A loop tyrosine beside a histidine-rich stretch of helices is the landmark of this site on a Staphylococcus PadR family transcriptional regulator. The structures and binding effects described here all come from computation, not experiment.

Target sequence: MDSKLERRMFLGFIYIHILHHANEHPIYGSWMMDELRTHGYAMSAGTLYPLLHRMEDESLLVSEKTVVAGKQRKNYTITPFGEKMLEKSHQKLKEIVGEI

Starting minibinder, 93 residues: SFLDDDQRLASSERALAFFESVARFFYGEYRSAKRDVREARARAGGGDPSDPELRRARRRLRLLERFRDANMGPMKSMARAERRKIREIRARQ

Backbone model:
């Protein structure tokens, strides 16, 4: 129970952080792992790549395959729906913290 | 590039405000959880470990302590990065 709840809170925060970066520029899996590691998060590819895939399935992100240095990768960018969700998350938390 | 400098500034300011709101919410919950343990311990006659209310309060506090240990450092690091982006953009203006 507590372990599942803790993981869901963490993944929710990571959702928002991914949307933030995807709103600023295209992102890809290894880039996002490096970004998280720079800030002290250790997240495996086995956790991150399914998360990105789910976010695309939920229409928060859209991807395009490209070839970089002979290697295929998915570039993710934010969608209009993803932008709305990012903004709603910022506003919702502000309301919870006591801004009425 | 997707965003101009004004849009990047607004994006970083919103992200920074978000991190600050998460931190404020967490520390409010953390202080509340510490208070709840203290009060439940008093009601349980000085801390009977089997008391259900005391066990529930302690579980909540441990959850918040694990969240703090795993997330507040990284969140502060991310906030510092956004502050740096804001400073760099403003220095160009």
């Amino acid at each position: 129970m507590d372990s599942k709840l803790e993981r869901r809170m963490f993944l929710g925060f990571i959702y928002i952080h991914i949307l933030h970066h995807a709103n600023e520029h295209p992102i890809y899996g290894s880039w996002m792992m490096d970004e998280l590691r720079t800030h002290g998060y250790a997240m495996s590819a086995g956790t991150l790549y399914p998360l990105l895939h789910r976010m695309e399935d939920e229409s928060l992100l859209v991807s395009e395959k490209t070839v970089v240095a002979g290697k295929q990768r998915k570039n993710y960018t934010i969608t209009p729906f993803g932008e709305k969700m990012l903004e709603k998350s910022h506003q919702k938390l502000k309301e919870i913290v006591g801004e009425i | 590039s997707f965003l101009d400098d004004d849009q990047r500034l607004a994006s970083s300011e919103r992200a920074l405000a978000f991190f600050e709101s998460v931190a404020r919410f967490f520390y409010g919950e953390y202080r509340s959880a510490k208070r709840d343990v203290r009060e439940a311990r008093a009601r349980a006659g000085g801390g009977d470990p089997s008391d259900p209310e005391l066990r529930r309060a302690r579980r909540r506090l441990r959850l918040l302590e694990r969240f703090r240990d795993a997330n507040m450092g990284p969140m502060k690091s991310m906030a510092r990065a956004e502050r740096r982006k804001i400073r760099e953009i403003r220095a160009r203006q």

That tyrosine, target Y41, meets N71, P74 and M78 on the binder's second helix. The binder's first helix runs from target E24 and H20 to a hydrophobic patch around F13, I16 and L93. Each mutant is compared with the parent, the best design up to that point.

## Mutant 1: S12A/L63F

S12A/L63F is predicted to diminish binding. In the parent, binder S12 only grazes target E24, while L63 on the second helix rests against target L5 and E6. The mutant cannot be placed reliably on the target. A rigid ring may fit poorly where leucine sat, but the two mutations are not tested separately, and neither is kept.

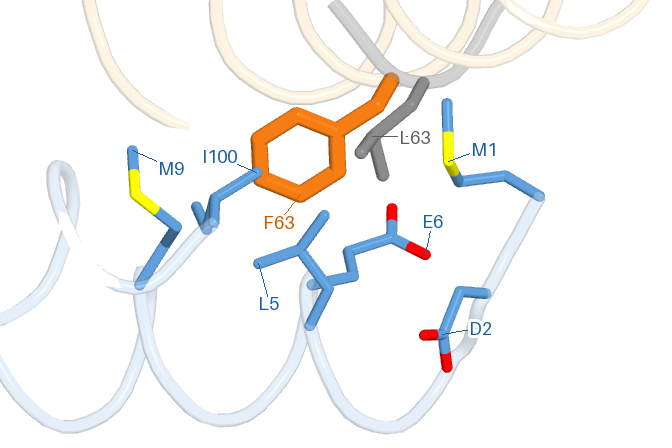
Binder L63F near target L5, E6 and M9, with the old side chain in gray, the new one in orange and target residues in blue. Here and below, any dashes link polar atoms that lie close in one sampled model; the text counts only contacts that most of the models share.

## Mutant 2: F25S

With F25S, the design is predicted to bind worse. F25, on the binder's first helix, lies against target I96, and the serine version has no dependable bound model. A small polar side chain probably leaves this hydrophobic surface uncovered. Phenylalanine stays.

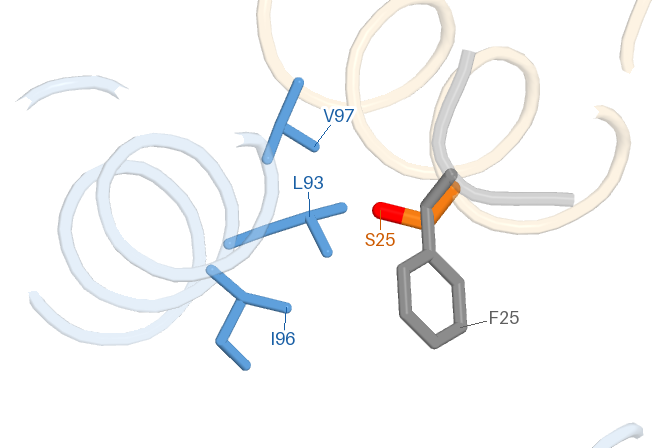
Binder F25S, overlaid on the parent's pose, with target L93, I96 and V97.

## Mutant 3: A70V

A70V is expected to reduce affinity. Binder A70 sits in the second helix, just within reach of target Y41. The mutant's placement is uncertain, so its contacts cannot be read. Valine is larger than alanine and less favorable in a helix, and either property could matter. The parent is unchanged.

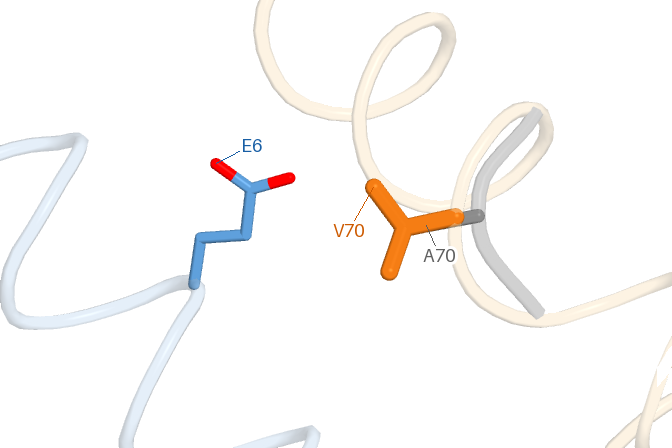
Binder A70V, superimposed on the parent's pose, beside target E6.

## Mutant 4: S11Q

The first-helix mutation S11Q is predicted to impair binding. The parent's serine forms a hydrogen bond with target E24, whereas the glutamine mutant yields no trustworthy complex. Glutamine can also donate hydrogen bonds, but its extra length may overshoot a partner that serine already reaches. S11 is retained.

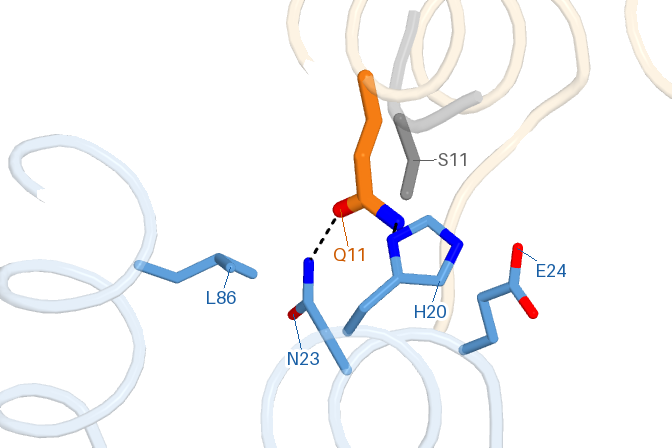
Binder S11Q among target H20, N23, E24 and L86.

## Mutant 5: A70M

A70M is predicted to bind worse than the parent. Alanine's glancing contact with target Y41 gives way to a model with no settled binding position. Methionine, unlike valine, is comfortable in a helix, so limited room is the simpler inference covering both substitutions. Alanine remains.

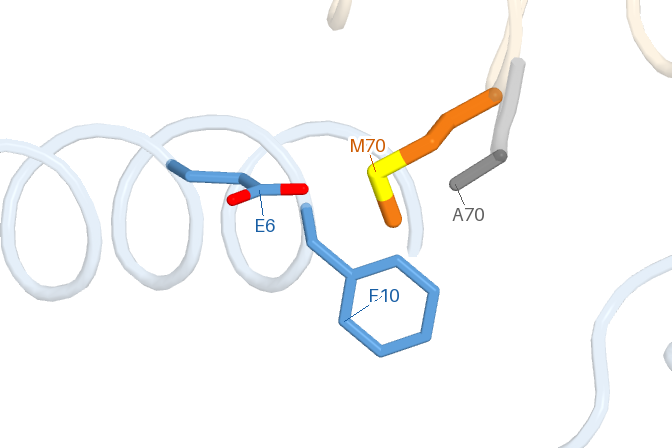
Binder A70M with target E6 and F10.

## Mutant 6: F19Y

F19Y is predicted to boost binding greatly. Binder F19, on the first helix, leans on target F13. Tyrosine preserves that contact and adds a hydrogen bond to target H17. The hydroxyl plausibly suits this spot because a polar histidine borders the aromatic surface.

Elsewhere, binder S11 gains a hydrogen bond to target H20, and binder R14 and F18 settle against target L86 and S89, respectively. Binder F2, S21 and R24 lose their respective contacts with target P26, L93 and V97, so a broader adjustment may contribute. This mutant becomes the parent.

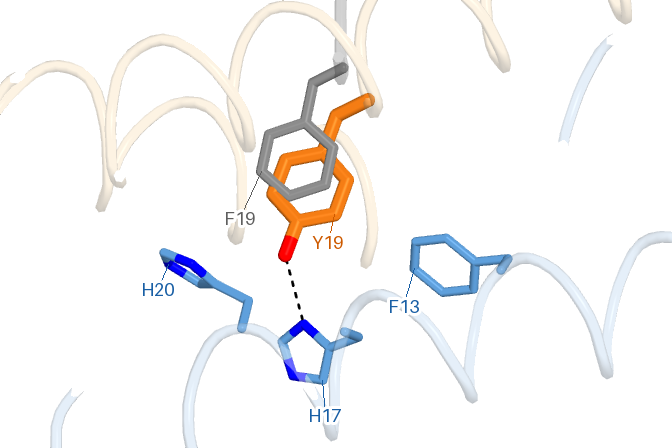
Binder F19Y alongside target F13, H17 and H20.

## Mutant 7: S1T

S1T is expected to leave affinity about the same. Serine at the binder's N-terminus only brushes target E24, and threonine makes no consistent contact. A salt bridge between binder R66 and target E6 appears far from the mutation, without a net benefit. An added methyl group probably matters little on this peripheral loop, and it is not carried forward.

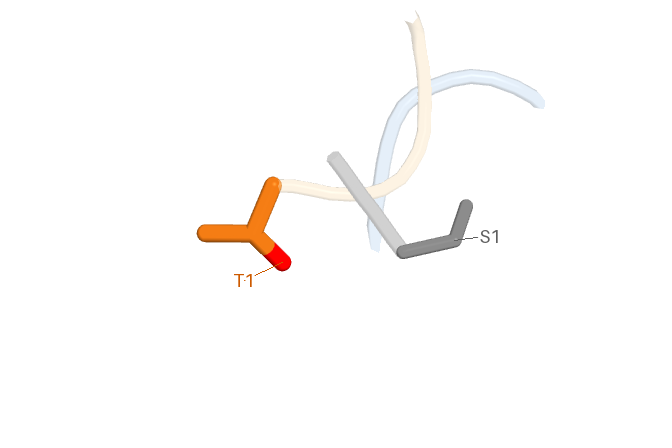
Binder S1T, with the parent laid onto the mutant's pose and no target residue near enough to draw.

## Mutant 8: N71H

N71H is predicted to improve binding. Binder N71, on the second helix, hydrogen-bonds to target Y41. Histidine maintains that bond while also nestling against the rings of target F10 and Y41. The likely advantage is that imidazole offers both polar nitrogens and a flat face for aromatic neighbors. N71H joins F19Y in the parent.

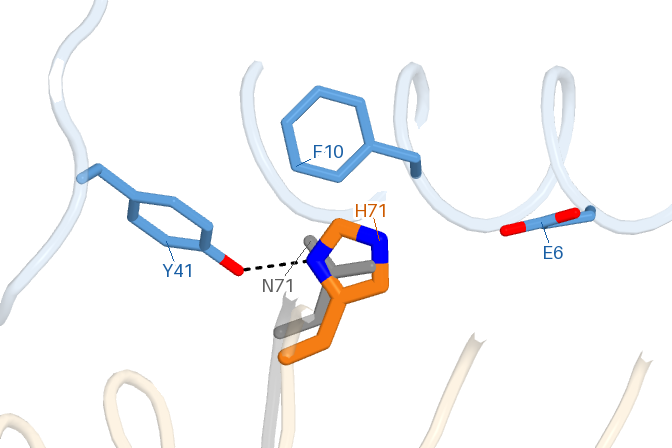
Binder N71H next to target E6, F10 and Y41.

## Mutant 9: S21D

Predicted binding is essentially unchanged by S21D. In this parent, S21 on the first helix has no lasting target partner. Aspartate touches target H90 and forms a hydrogen bond with it, but binder S11 loses its bond to target E24. These changes may offset each other, or the cost of stripping water from a carboxylate may cancel the gain. The parent keeps serine.

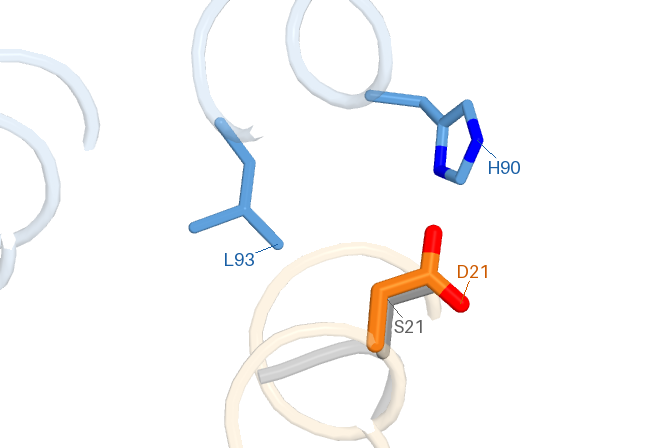
Binder S21D with target H90 and L93.

## Mutant 10: F26L/E29N

Together, F26L/E29N are expected to enhance affinity. Both first-helix positions are marginal to the interface. F26 has no stable target contact and leucine just reaches target M9, while E29 skims target M1 and asparagine holds no regular contact.

More changes nearby. Binder V22 now meets target F13 as binder F18, Y19 and M78 lose touch with it. Binder L63 gains contact with target E6, and binder R66 forms a salt bridge with target D2. The benefit may come from a reseating of the helices, though neither mutation can be credited alone. Both pass into the parent.

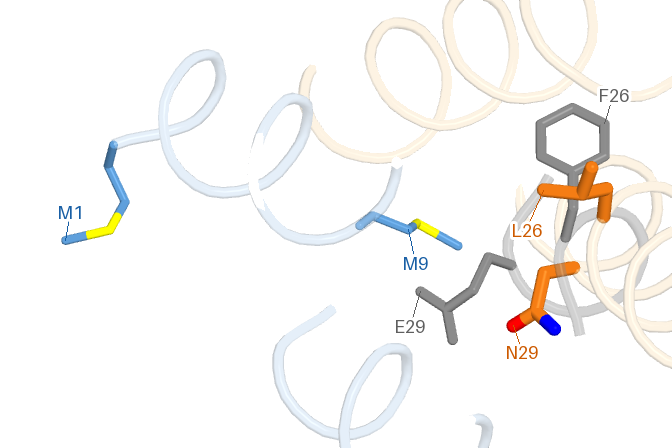
Binder F26L/E29N near target M1 and M9.

## Mutant 11: F18I

F18I is predicted to diminish binding. From the binder's first helix, F18 fits against target I16, S89 and L93. Isoleucine still reaches I16 and L93 but trades S89 for H90, and binder R14 gains a salt bridge to target E87. The contacts alone do not explain the decline, although a smaller, branched side chain may fill the space less well than a ring. F18 stays.

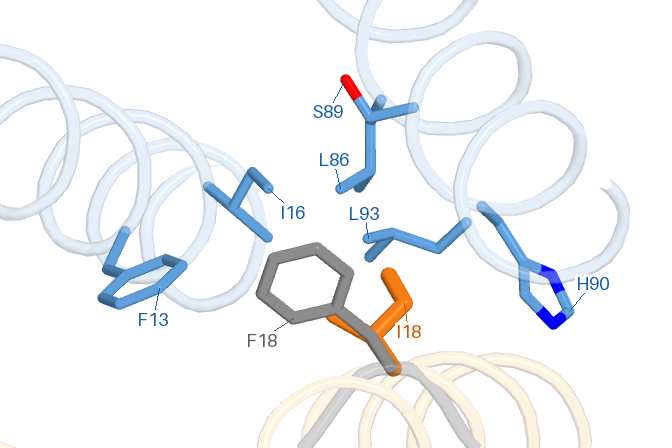
Binder F18I surrounded by target F13, I16, L86, S89, H90 and L93.

## Mutant 12: M78Y

M78Y is predicted to impair binding severely. At this second-helix position, methionine and tyrosine touch the same target residues, H17, H39 and Y41. On the other helix, however, binder S11 loses its hydrogen bonds to target H20 and E24, and binder R14 leaves target L86.

New contacts from binder F18 to target H90 and from binder Y19 to target H17 do not compensate. Flexible methionine probably molds to the surrounding rings, whereas a stiff tyrosine shifts the binder. The mutation is dropped.

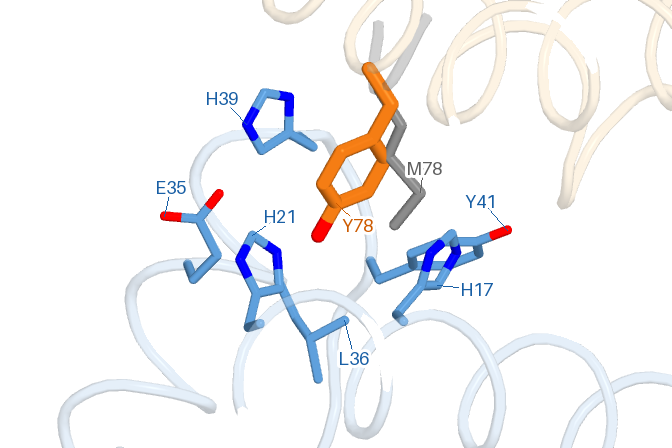
Binder M78Y amid target H17, H21, L36, H39 and Y41.

## Mutant 13: R59A

The R59A mutant is predicted to bind about as well as the parent. R59, on the binder's second helix, makes only faint contact with target D2. Alanine loses this, and the salt bridge from binder R66 to D2 also disappears. Charge pairing with D2 thus seems to add little, perhaps because water competes at the edge of the site. The parent stands.

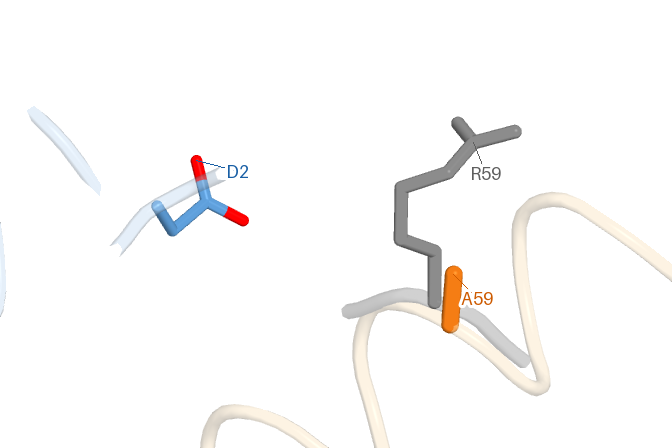
Binder R59A and target D2.

## Mutant 14: Y19N/H71Y

Y19N/H71Y is expected to reduce affinity sharply. In the parent, binder Y19 hydrogen-bonds to target H17, while binder H71 sits among target F10, F13 and Y41 and bonds to the last. No reliable bound arrangement emerges for the mutant. Asparagine may be too short to reach H17, and tyrosine too large for the histidine's niche, but their effects cannot be separated. Neither is adopted.

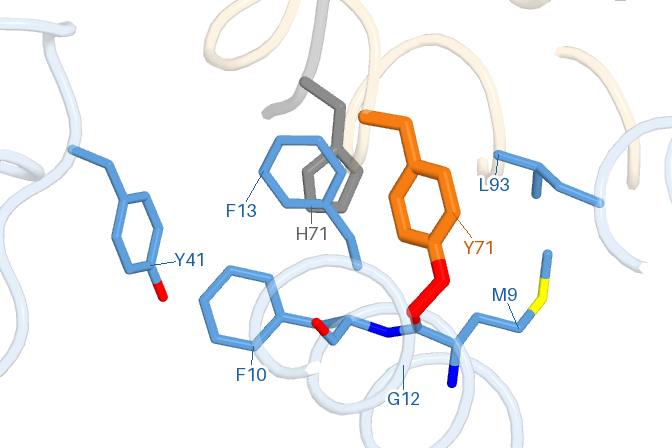
Binder H71Y with target M9, F10, F13 and Y41.

## Mutant 15: L3V/R66P

With L3V/R66P, the design is predicted to bind far worse. L3, in the binder's opening loop, lies against target E24, whereas valine merely brushes target N23. Binder R66 forms salt bridges with target D2 and E6, while proline scarcely reaches E6.

The first helix also shifts, losing the bond from binder S11 to target E24 and contacts with target L86 and S89, while gaining others with target F13, H90 and L93. Proline lacks a backbone amide hydrogen and could distort the second helix, though L3V may share the blame. Both are discarded.

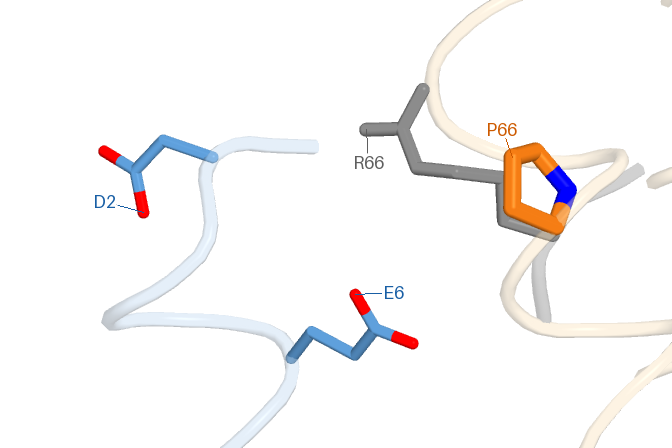
Binder R66P facing target D2 and E6.

## Mutant 16: A81E

A81E has no appreciable effect on predicted binding. Binder A81, on the second helix, lightly touches target H39. Glutamate presses against H39 and hydrogen-bonds to it, and binder L63 picks up a contact with target D2. The new carboxylate also approaches target E35, so repulsion may cancel the benefit. Alanine is kept.

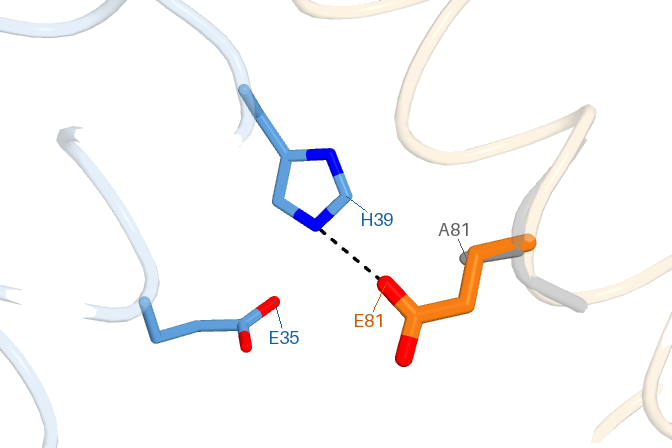
Binder A81E beside target E35 and H39.

## The best design and what the target favors

The best design is mutant 10, which carries F19Y/F26L/E29N/N71H and is predicted to bind far better than the start, with a confidently modelled interface.

Final sequence: SFLDDDQRLASSERALAFYESVARFLYGNYRSAKRDVREARARAGGGDPSDPELRRARRRLRLLERFRDAHMGPMKSMARAERRKIREIRARQ

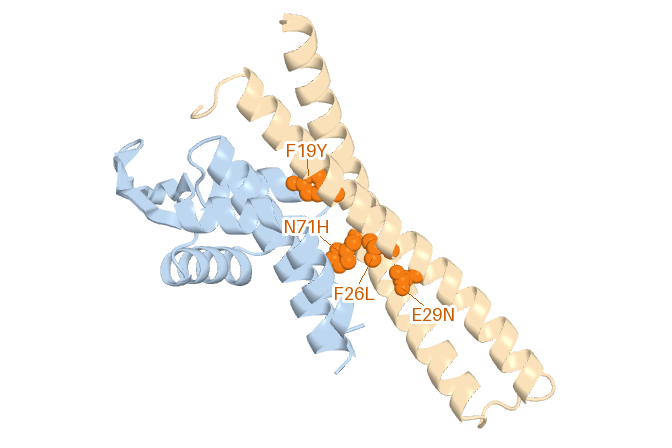
The whole final complex, with the target in pale blue, the binder in pale orange and the side chains of F19Y/F26L/E29N/N71H as orange spheres.

The predictions favor rings that can also hydrogen-bond at the heart of the interface: binder Y19 for target H17, and binder H71 for target Y41 and its neighbors F10 and F13. Around them, they favor hydrophobic side chains of the proper shape. Binder F18 covers target I16 and L93, binder F25 meets target M9, V97 and I100 in the final model, and flexible binder M78 lies among target H17, H39 and Y41.

At the polar margins, the models favor a short hydrogen-bonding serine at binder position 11, facing target H20 and E24. They also support keeping binder L3 and R66, and adopting F26L/E29N, although each pair is assessed only jointly. Extra hydrogen bonds from acidic residues at binder positions 21 and 81 bring no predicted gain.

In the binder, the predictions argue against growing A70 or S11, replacing the rings of F18 or F25 with smaller side chains, putting a bulky ring at position 78 and, more tentatively, placing proline in the second helix.